# Side-chain replacements in a nanobody against a (2Fe-2S) ferredoxin domain

The target is a bacterial (2Fe-2S) ferredoxin domain-containing protein.

Target sequence: METSKDVKKIRVVICSGTTCYLMGASELFGLEKALGEPLASRITIEGSPCMNLCKGGEYGKAPFVKVNDTLISTATVHKVIEEIRRQVSL

Starting nanobody, numbered sequentially along the chain: QVQLQESGGGLVQAGGSLRLSCAASGSTSSIDYMGWYRQAPGKQRELVAAIFIGGDTLYANSVKGRFTISRDNAANTVYLQMNSLKPEDTAVYYCNVETRIGDYDYENYWGQGTQVTVSS

Structure prediction before any mutation:
């Protein structure tokens, strides 16, 4: 039986390098306002240096975001919110 | 090739202030991005603040309102004014520069890091 009384925050890591910025990552740093409560208090937002994921196309296109261990390419506020909601419901 | 030299780190009491500097030298004409990242023991390097060639700035949510990034383009130097310091700000602070080598293609350079320690 799992206990759920410890509410661990979902870690959202946004690539903050120039390519991701030019492709729209700056909007993602305002994600908390778009989420609203109660979900906004369930996440943390960090910027990460360039992850070198956009060269070669193997991982998709910038901007890149990780929600815990899940990589999102061509990240939008909508895609990231959907993943946050999915992980909260697990 | 770009070389970066950070300075301004040190030990400070909680509530105190420090100003970090990072001077870029070498092939500096294509610098589009200057910024600061920090790394505490056992953690990954994380954004603190960045300033882009057009003057736009980006701050980590944890430092917004306390830290200010600025740039002297003539000196190719970026500054980080850190006010209201907290123990959780303790980390090695790294200067990062990105130089344009093509459309959406950038080279990254890193300084050696400067230790900031905030005591309670």
């Amino acid at each position: 039986m799992e206990t759920s009384k410890d509410v661990k925050k979902i870690r959202v890591v946004i690539c903050s390098g120039t390519t991701c910025y030019l492709m729209g990552a700056s909007e993602l740093f305002g994600l908390e306002k778009a989420l609203g409560e109660p979900l906004a208090s369930r996440i943390t937002i960090e910027g990460s240096p360039c992850m070198n994921l956009c060269k070669g196309g193997e991982y998709g296109k910038a901007p890149f975001v990780k929600v815990n261990d899940t990589l999102i390419s061509t990240a939008t506020v909508h895609k990231v919110i959907e993943e946050i909601r999915r992980q909260v419901s697990l | 090739q770009v070389q970066l030299q950070e300075s301004g780190g040190g030990l400070v009491q909680a509530g105190g202030s420090l100003r970090l500097s990072c001077a870029a030298s070498g092939s500096t004409s294509s610098i589009d991005y200057m910024g600061w990242y920090r790394q505490a023991p056992g953690k990954q390097r994380e954004l603190v603040a960045a300033i882009f060639i057009g003057g736009d700035t980006l701050y980590a949510n944890s430092v917004k309102g306390r830290f200010t990034i600025s740039r002297d383009n003539a000196a190719n130097t970026v500054y980080l004014q850190m006010n209201s310091l907290k123990p959780e700000d303790t980390a090695v602070y790294y200067c990062n520069v990105e130089t344009r080598i093509g459309d959406y293609d950038y080279e990254n350079y890193w300084g050696q890091g400067t230790q900031v320690t905030v005591s309670s």

All structures and binding effects described here are predicted by computation, and none has been measured at the bench.

## L58V

With L58V in CDR2, the modelled interface deteriorates relative to the starting nanobody, which remains the reference. Binder L58 rests against target F29, whereas the valine design cannot be placed reliably on the target. Valine is still hydrophobic but is shorter and branches closer to the backbone, so it may simply fall short of the ring.

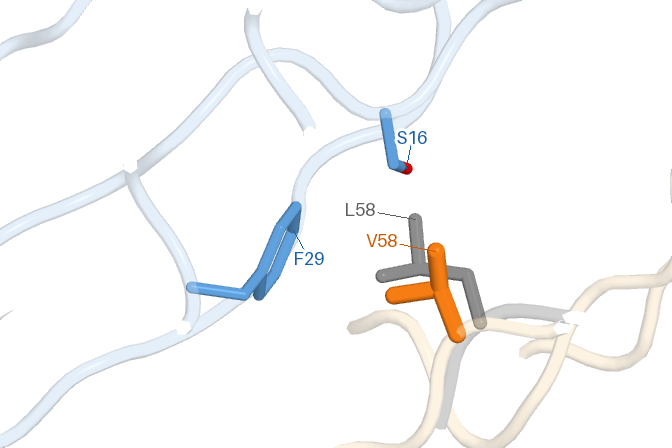
L58V near target S16 and F29, with the old side chain in gray, the new one in orange and target residues in blue. These views use one predicted model apiece and draw its polar contacts as dashes; the description keeps to bonds found in a majority of the models.

## Y33F/Y104I/Y106W

The modelled interface also deteriorates with Y33F/Y104I/Y106W. In the reference, Y33 in CDR1 hydrogen-bonds to the backbone of target S16. In CDR3, Y104 covers target T19, L22 and M23, and Y106 lies against target T18 and L22. Phenylalanine lacks the hydroxyl for that bond, and the other replacements reshape the loop's packing surface. No dependable binding mode emerges, so their effects cannot be separated.

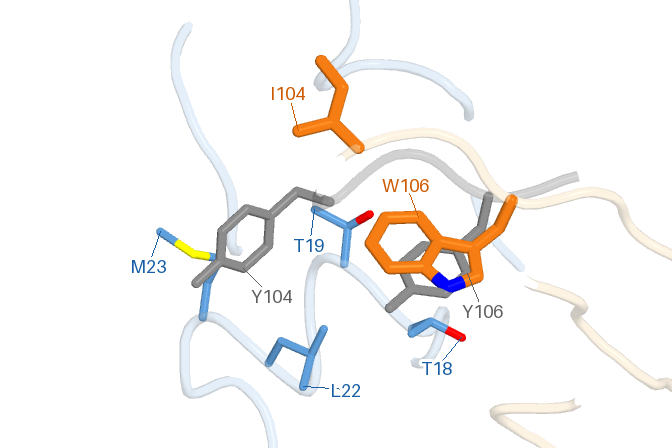
Y106W and Y104I beside target T18, T19, L22 and M23.

## F52Q

The single CDR2 replacement F52Q makes the modelled interface deteriorate sharply. Binder F52 packs against target Y21, and with glutamine the nanobody's position becomes uncertain. A flexible, polar amide is probably a poor substitute for a broad nonpolar face against that tyrosine.

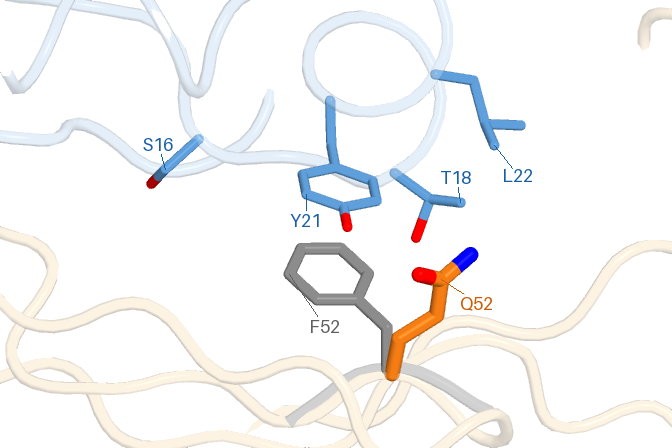
F52Q superimposed on the reference pose, with target S16, T18, Y21 and L22.

## F52L/D56W/Y104T

A large deterioration follows F52L/D56W/Y104T. Target Y21 has both its partners changed: binder F52, and binder D56, which touches it and makes a hydrogen bond. Threonine also offers less surface than binder Y104 to target L22 and M23. The new contacts are unresolved, but losing the rings and crowding position 56 are both plausible costs.

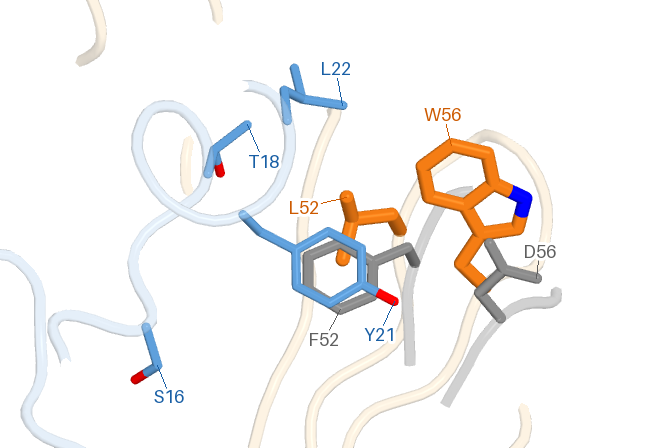
F52L and D56W near target S16, T18, Y21 and L22.

## F52M/E98Y/D105H

With F52M/E98Y/D105H, the modelled interface again deteriorates severely. In the reference CDR3, E98 hydrogen-bonds to the backbone and side chain of target T18, and D105 forms a salt bridge with target K55. This design removes both carboxylates along with the ring facing target Y21. Any of these losses could explain why it finds no convincing orientation.

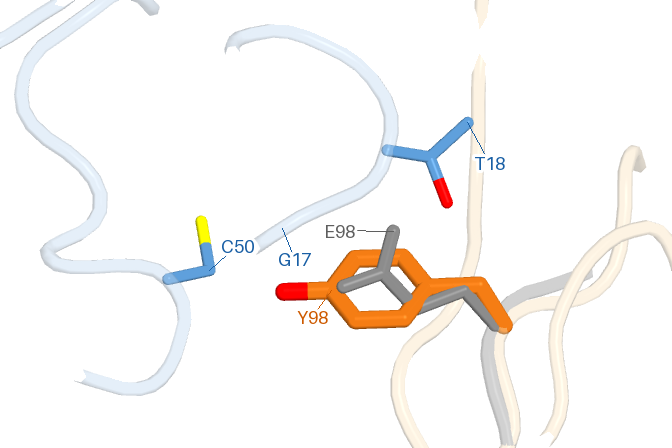
E98Y overlaid on the reference pose, near target G17, T18 and C50.

## M34W/D56G/N108H

The modelled interface improves with M34W/D56G/N108H, and this design becomes the reference. In CDR3, H108 packs against target C50, which the asparagine only grazes. Binder G56 gives up the hydrogen bond to target Y21 and most of that contact, while position 34 in CDR1 has no consistent target contact before or after.

Elsewhere, binder Y33 gains packing with target G17, and binder L58 with target S26. Framework Y37 loses its hydrogen bond to target S16, and binder E98 loses packing against target G17 and T18 while keeping its hydrogen bonds. The histidine ring may add useful surface, or glycine may let CDR2 settle, but no one replacement can take the credit.

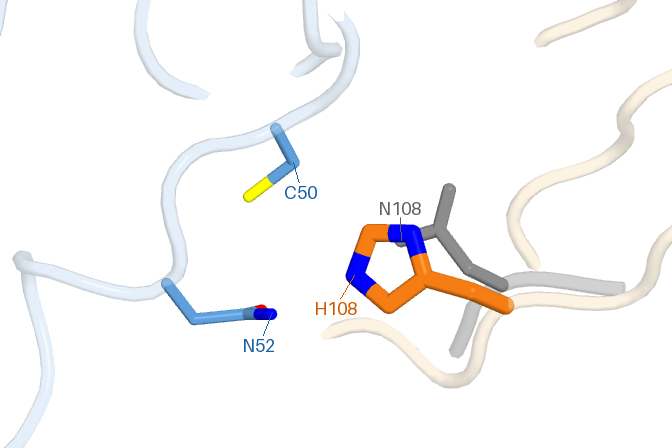
N108H beside target C50 and N52.

## Y33D/E98D/Y106W

Against the new reference, Y33D/E98D/Y106W causes a steep deterioration. Binder Y33, E98 and Y106 all converge on target T18. Aspartate is shorter than either residue it replaces, so the hydrogen bonds to target S16 and T18 may be out of reach. The predicted complex is too uncertain to confirm this or to judge the tryptophan.

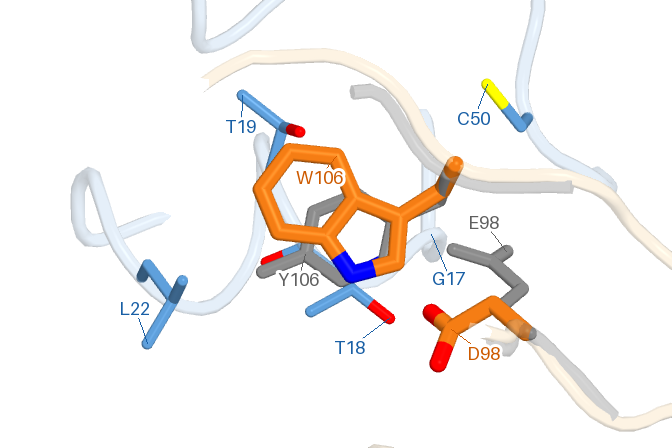
Y106W and E98D placed on the reference pose, with target G17, T18, T19, L22 and C50.

## G56L

G56L alone makes the modelled interface deteriorate badly. Binder G56 only brushes target Y21, yet the leucine design has no well-defined placement. With so little direct contact to lose, the likelier explanation is that leucine crowds the site or disfavors a CDR2 conformation that glycine allows.

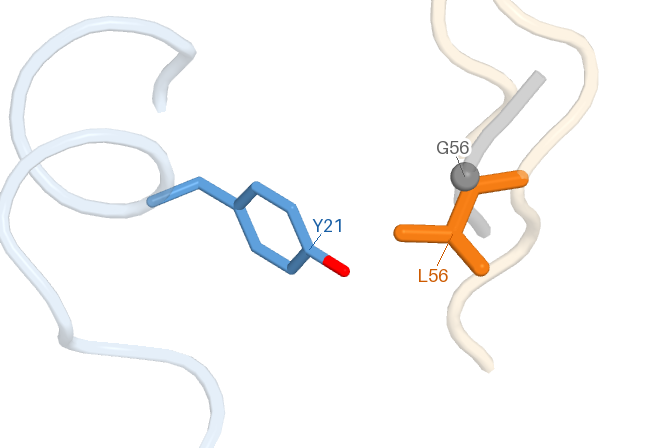
G56L next to target Y21.

## L58R/Y104H/Y106D

The modelled interface deteriorates greatly with L58R/Y104H/Y106D. In the reference, binder L58 lies against target S26 and F29, while binder Y104 and Y106 cover target T19 and T18, respectively. Putting charges at two of these packing positions may carry a desolvation cost, though there is no trustworthy geometry in which to check it.

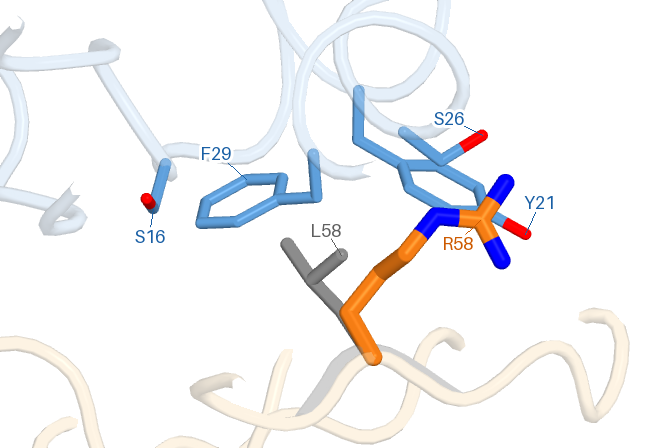
L58R superimposed on the reference pose, among target S16, Y21, S26 and F29.

## Y104W

Y104W leaves the modelled interface essentially unchanged, and the reference keeps its tyrosine. Binder Y104 contacts target T19, whereas tryptophan lies against target L22 and M23. The indole suits those hydrophobic side chains, but it appears to trade one patch for another of similar value.

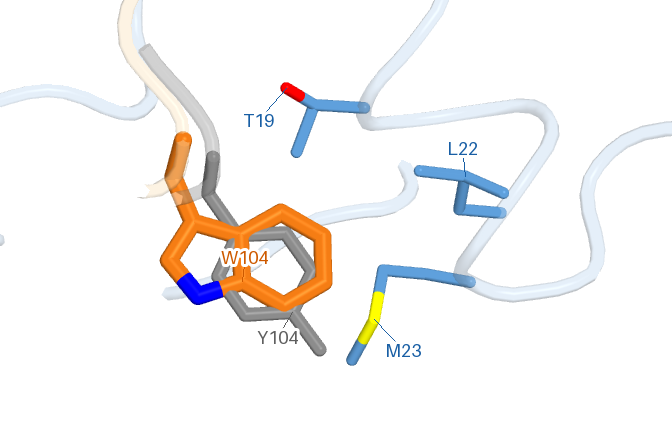
Y104W with target T19, L22 and M23.

## E98P/Y104I/Y106R

With E98P/Y104I/Y106R, the deterioration is severe. Proline cannot reproduce the hydrogen bonds from binder E98 to target T18, and it constrains the CDR3 backbone. The rings over target T18 and T19 disappear too. Either kind of damage could account for the lack of a reliable complex.

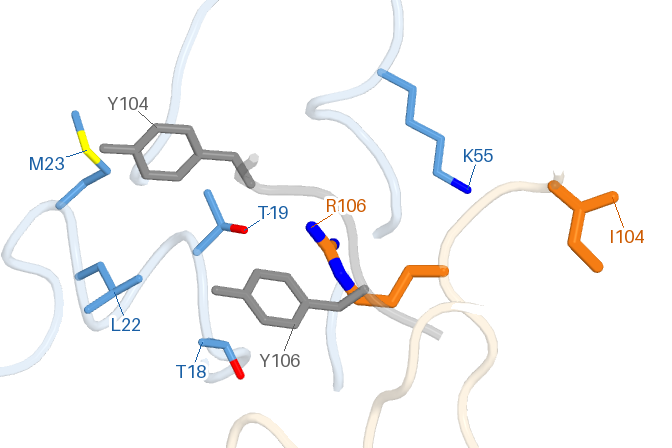
Y106R and Y104I overlaid on the reference pose, with target T18, T19, L22, M23 and K55.

## Y33H/Y106S/H108Y

The modelled interface deteriorates markedly with Y33H/Y106S/H108Y. Histidine may not span the distance from binder position 33 to the target S16 backbone, serine offers little cover for target T18, and tyrosine needs more room beside target C50. These remain conjectures, since the design docks ambiguously.

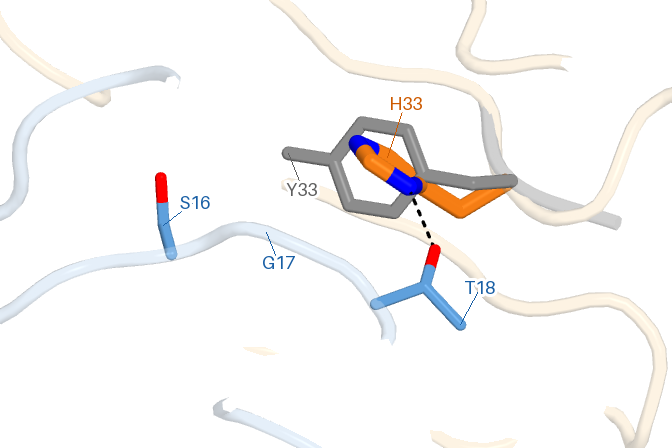
Y33H near target S16, G17 and T18.

## L58M

L58M improves the modelled interface and is carried into the reference. Methionine keeps leucine's contacts with target S26 and F29 and adds target S16 and Y21, while framework N61 comes against target F29. A long, flexible, uncharged side chain seems to fit this surface. That reading also agrees with the setbacks for the shorter valine and the design containing the charged arginine.

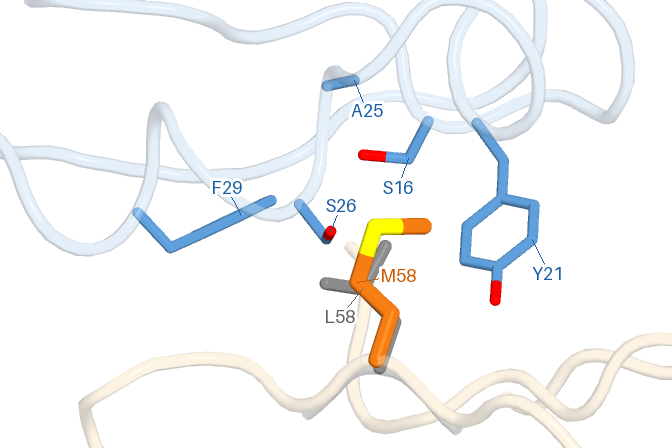
L58M among target S16, Y21, A25, S26 and F29.

## F52W

With F52W the modelled interface holds about level, so phenylalanine stays. In this reference, binder F52 touches target T18, Y21 and L22, and tryptophan meets the same residues. Added packing of binder Y33 against target Y21 and binder E98 against target T18 brings no clear benefit. Taken with F52Q, this suggests that an aromatic face matters more than its exact size.

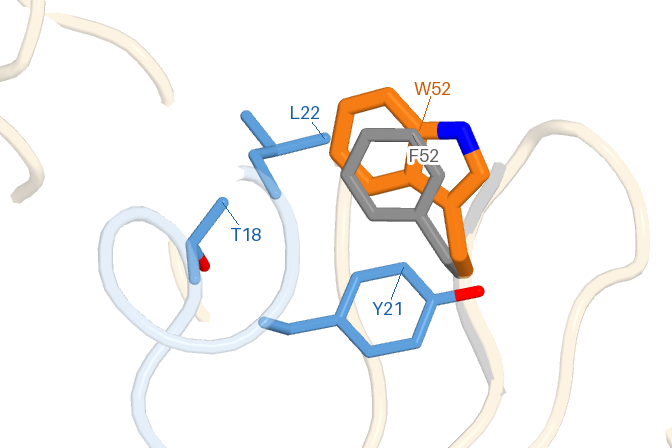
F52W against target T18, Y21 and L22.

## E98T/Y104F/Y106L

A major deterioration comes with E98T/Y104F/Y106L. Phenylalanine and leucine could in principle still cover target T19 and T18, but threonine has neither the reach nor the charge of binder E98. Lost hydrogen bonding to target T18 is a reasonable suspect, although the arrangement is uncertain and the replacement is not isolated.

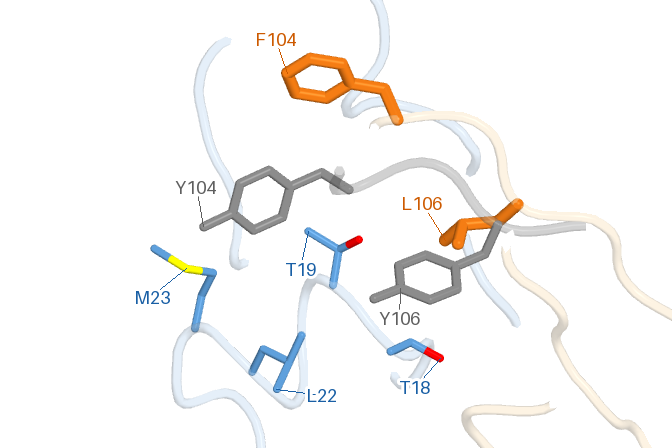
Y104F and Y106L placed on the reference pose, with target T18, T19, L22 and M23.

## Y104L/D105N/Y106A

Y104L/D105N/Y106A makes the modelled interface deteriorate heavily. Binder L104 only skims target T19, the neutral N105 loses the salt bridge to target K55, and binder A106 no longer holds target T18. Binder M58 also slips off target F29. Because binder E98 is retained, that residue apparently cannot make up for these losses along CDR3.

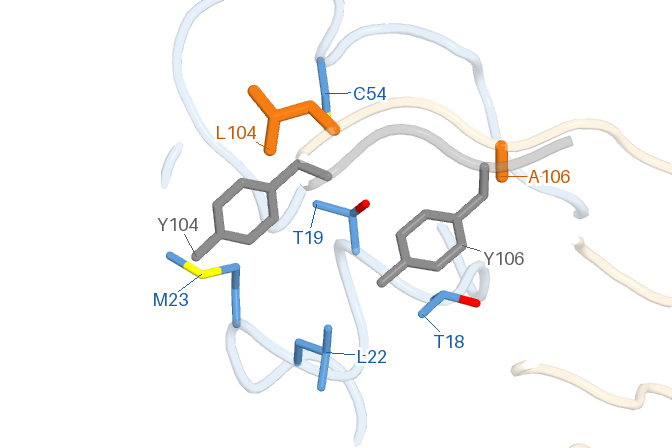
Y104L and Y106A near target T18, T19, L22, M23 and C54.

## G56E/E98S/Y104T

The modelled interface deteriorates sharply with G56E/E98S/Y104T. Glutamate adds bulk near target Y21, serine removes the carboxylate that holds target T18, and threonine replaces the ring over target T19. No credible binding mode results, and all three replacements may contribute.

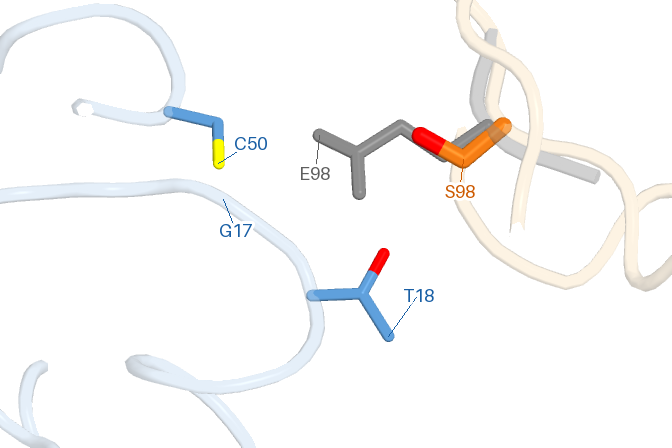
E98S superimposed on the reference pose, near target G17, T18 and C50.

## Y33K

With Y33K the modelled interface improves, giving a new reference. Lysine keeps the hydrogen bond to the target S16 backbone but sheds tyrosine's packing against target G17 and T18. Binder Y37 regains its hydrogen bond to target S16, and binder M58 reaches target A25. In exchange, binder Y37, F52 and N61 lose packing with target S48, L22 and F29, respectively.

Position 33 therefore seems to need a long hydrogen-bond donor more than a ring. Phenylalanine, aspartate and histidine all lack the donor or the reach, although each appears only alongside other replacements.

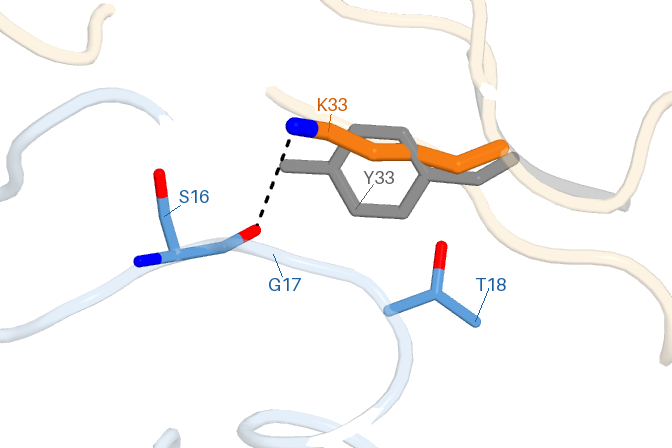
Y33K beside target S16, G17 and T18.

## The resulting nanobody

The best design overall is Y33K/M34W/D56G/L58M/N108H. Its modelled interface is confidently placed and greatly improved over the start.

Final sequence: QVQLQESGGGLVQAGGSLRLSCAASGSTSSIDKWGWYRQAPGKQRELVAAIFIGGGTMYANSVKGRFTISRDNAANTVYLQMNSLKPEDTAVYYCNVETRIGDYDYEHYWGQGTQVTVSS

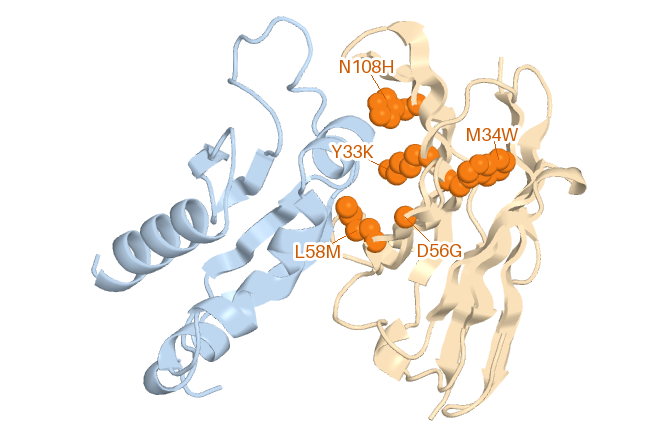
The whole final complex, with the target in pale blue, the binder in pale orange and the side chains that differ from the start as orange spheres.

## What this target wants from a binder

Around target S16 to T19, the predictions favor long polar side chains: binder K33 bonding to the backbone of target S16, and binder E98 to target T18. Farther along CDR3, they favor an aromatic residue at 104, Y106 against target T18, and an acidic D105 opposite target K55. The evidence for binder positions 98, 105 and 106 comes only from combined replacements.

Across target Y21 to F29, the preference is for nonpolar packing, with phenylalanine or tryptophan at binder position 52 and methionine at 58, while glycine leaves room at 56. Binder H108 covers target C50, though its benefit cannot be separated from that of binder G56 and W34.

The framework supplies contacts that no replacement tests. Binder L47 pairs backbone to backbone with target G47, binder Y37 bonds to target S16, and binder N61 bonds to the backbone of target F29. Binder Y37, R45 and W110 gather around target P49.

The predictions argue against a polar amide at binder position 52, bulk at 56, and a short or possibly a charged side chain at 58. They also consistently disfavor replacing several of the contacting carboxylates and rings of CDR3 at once.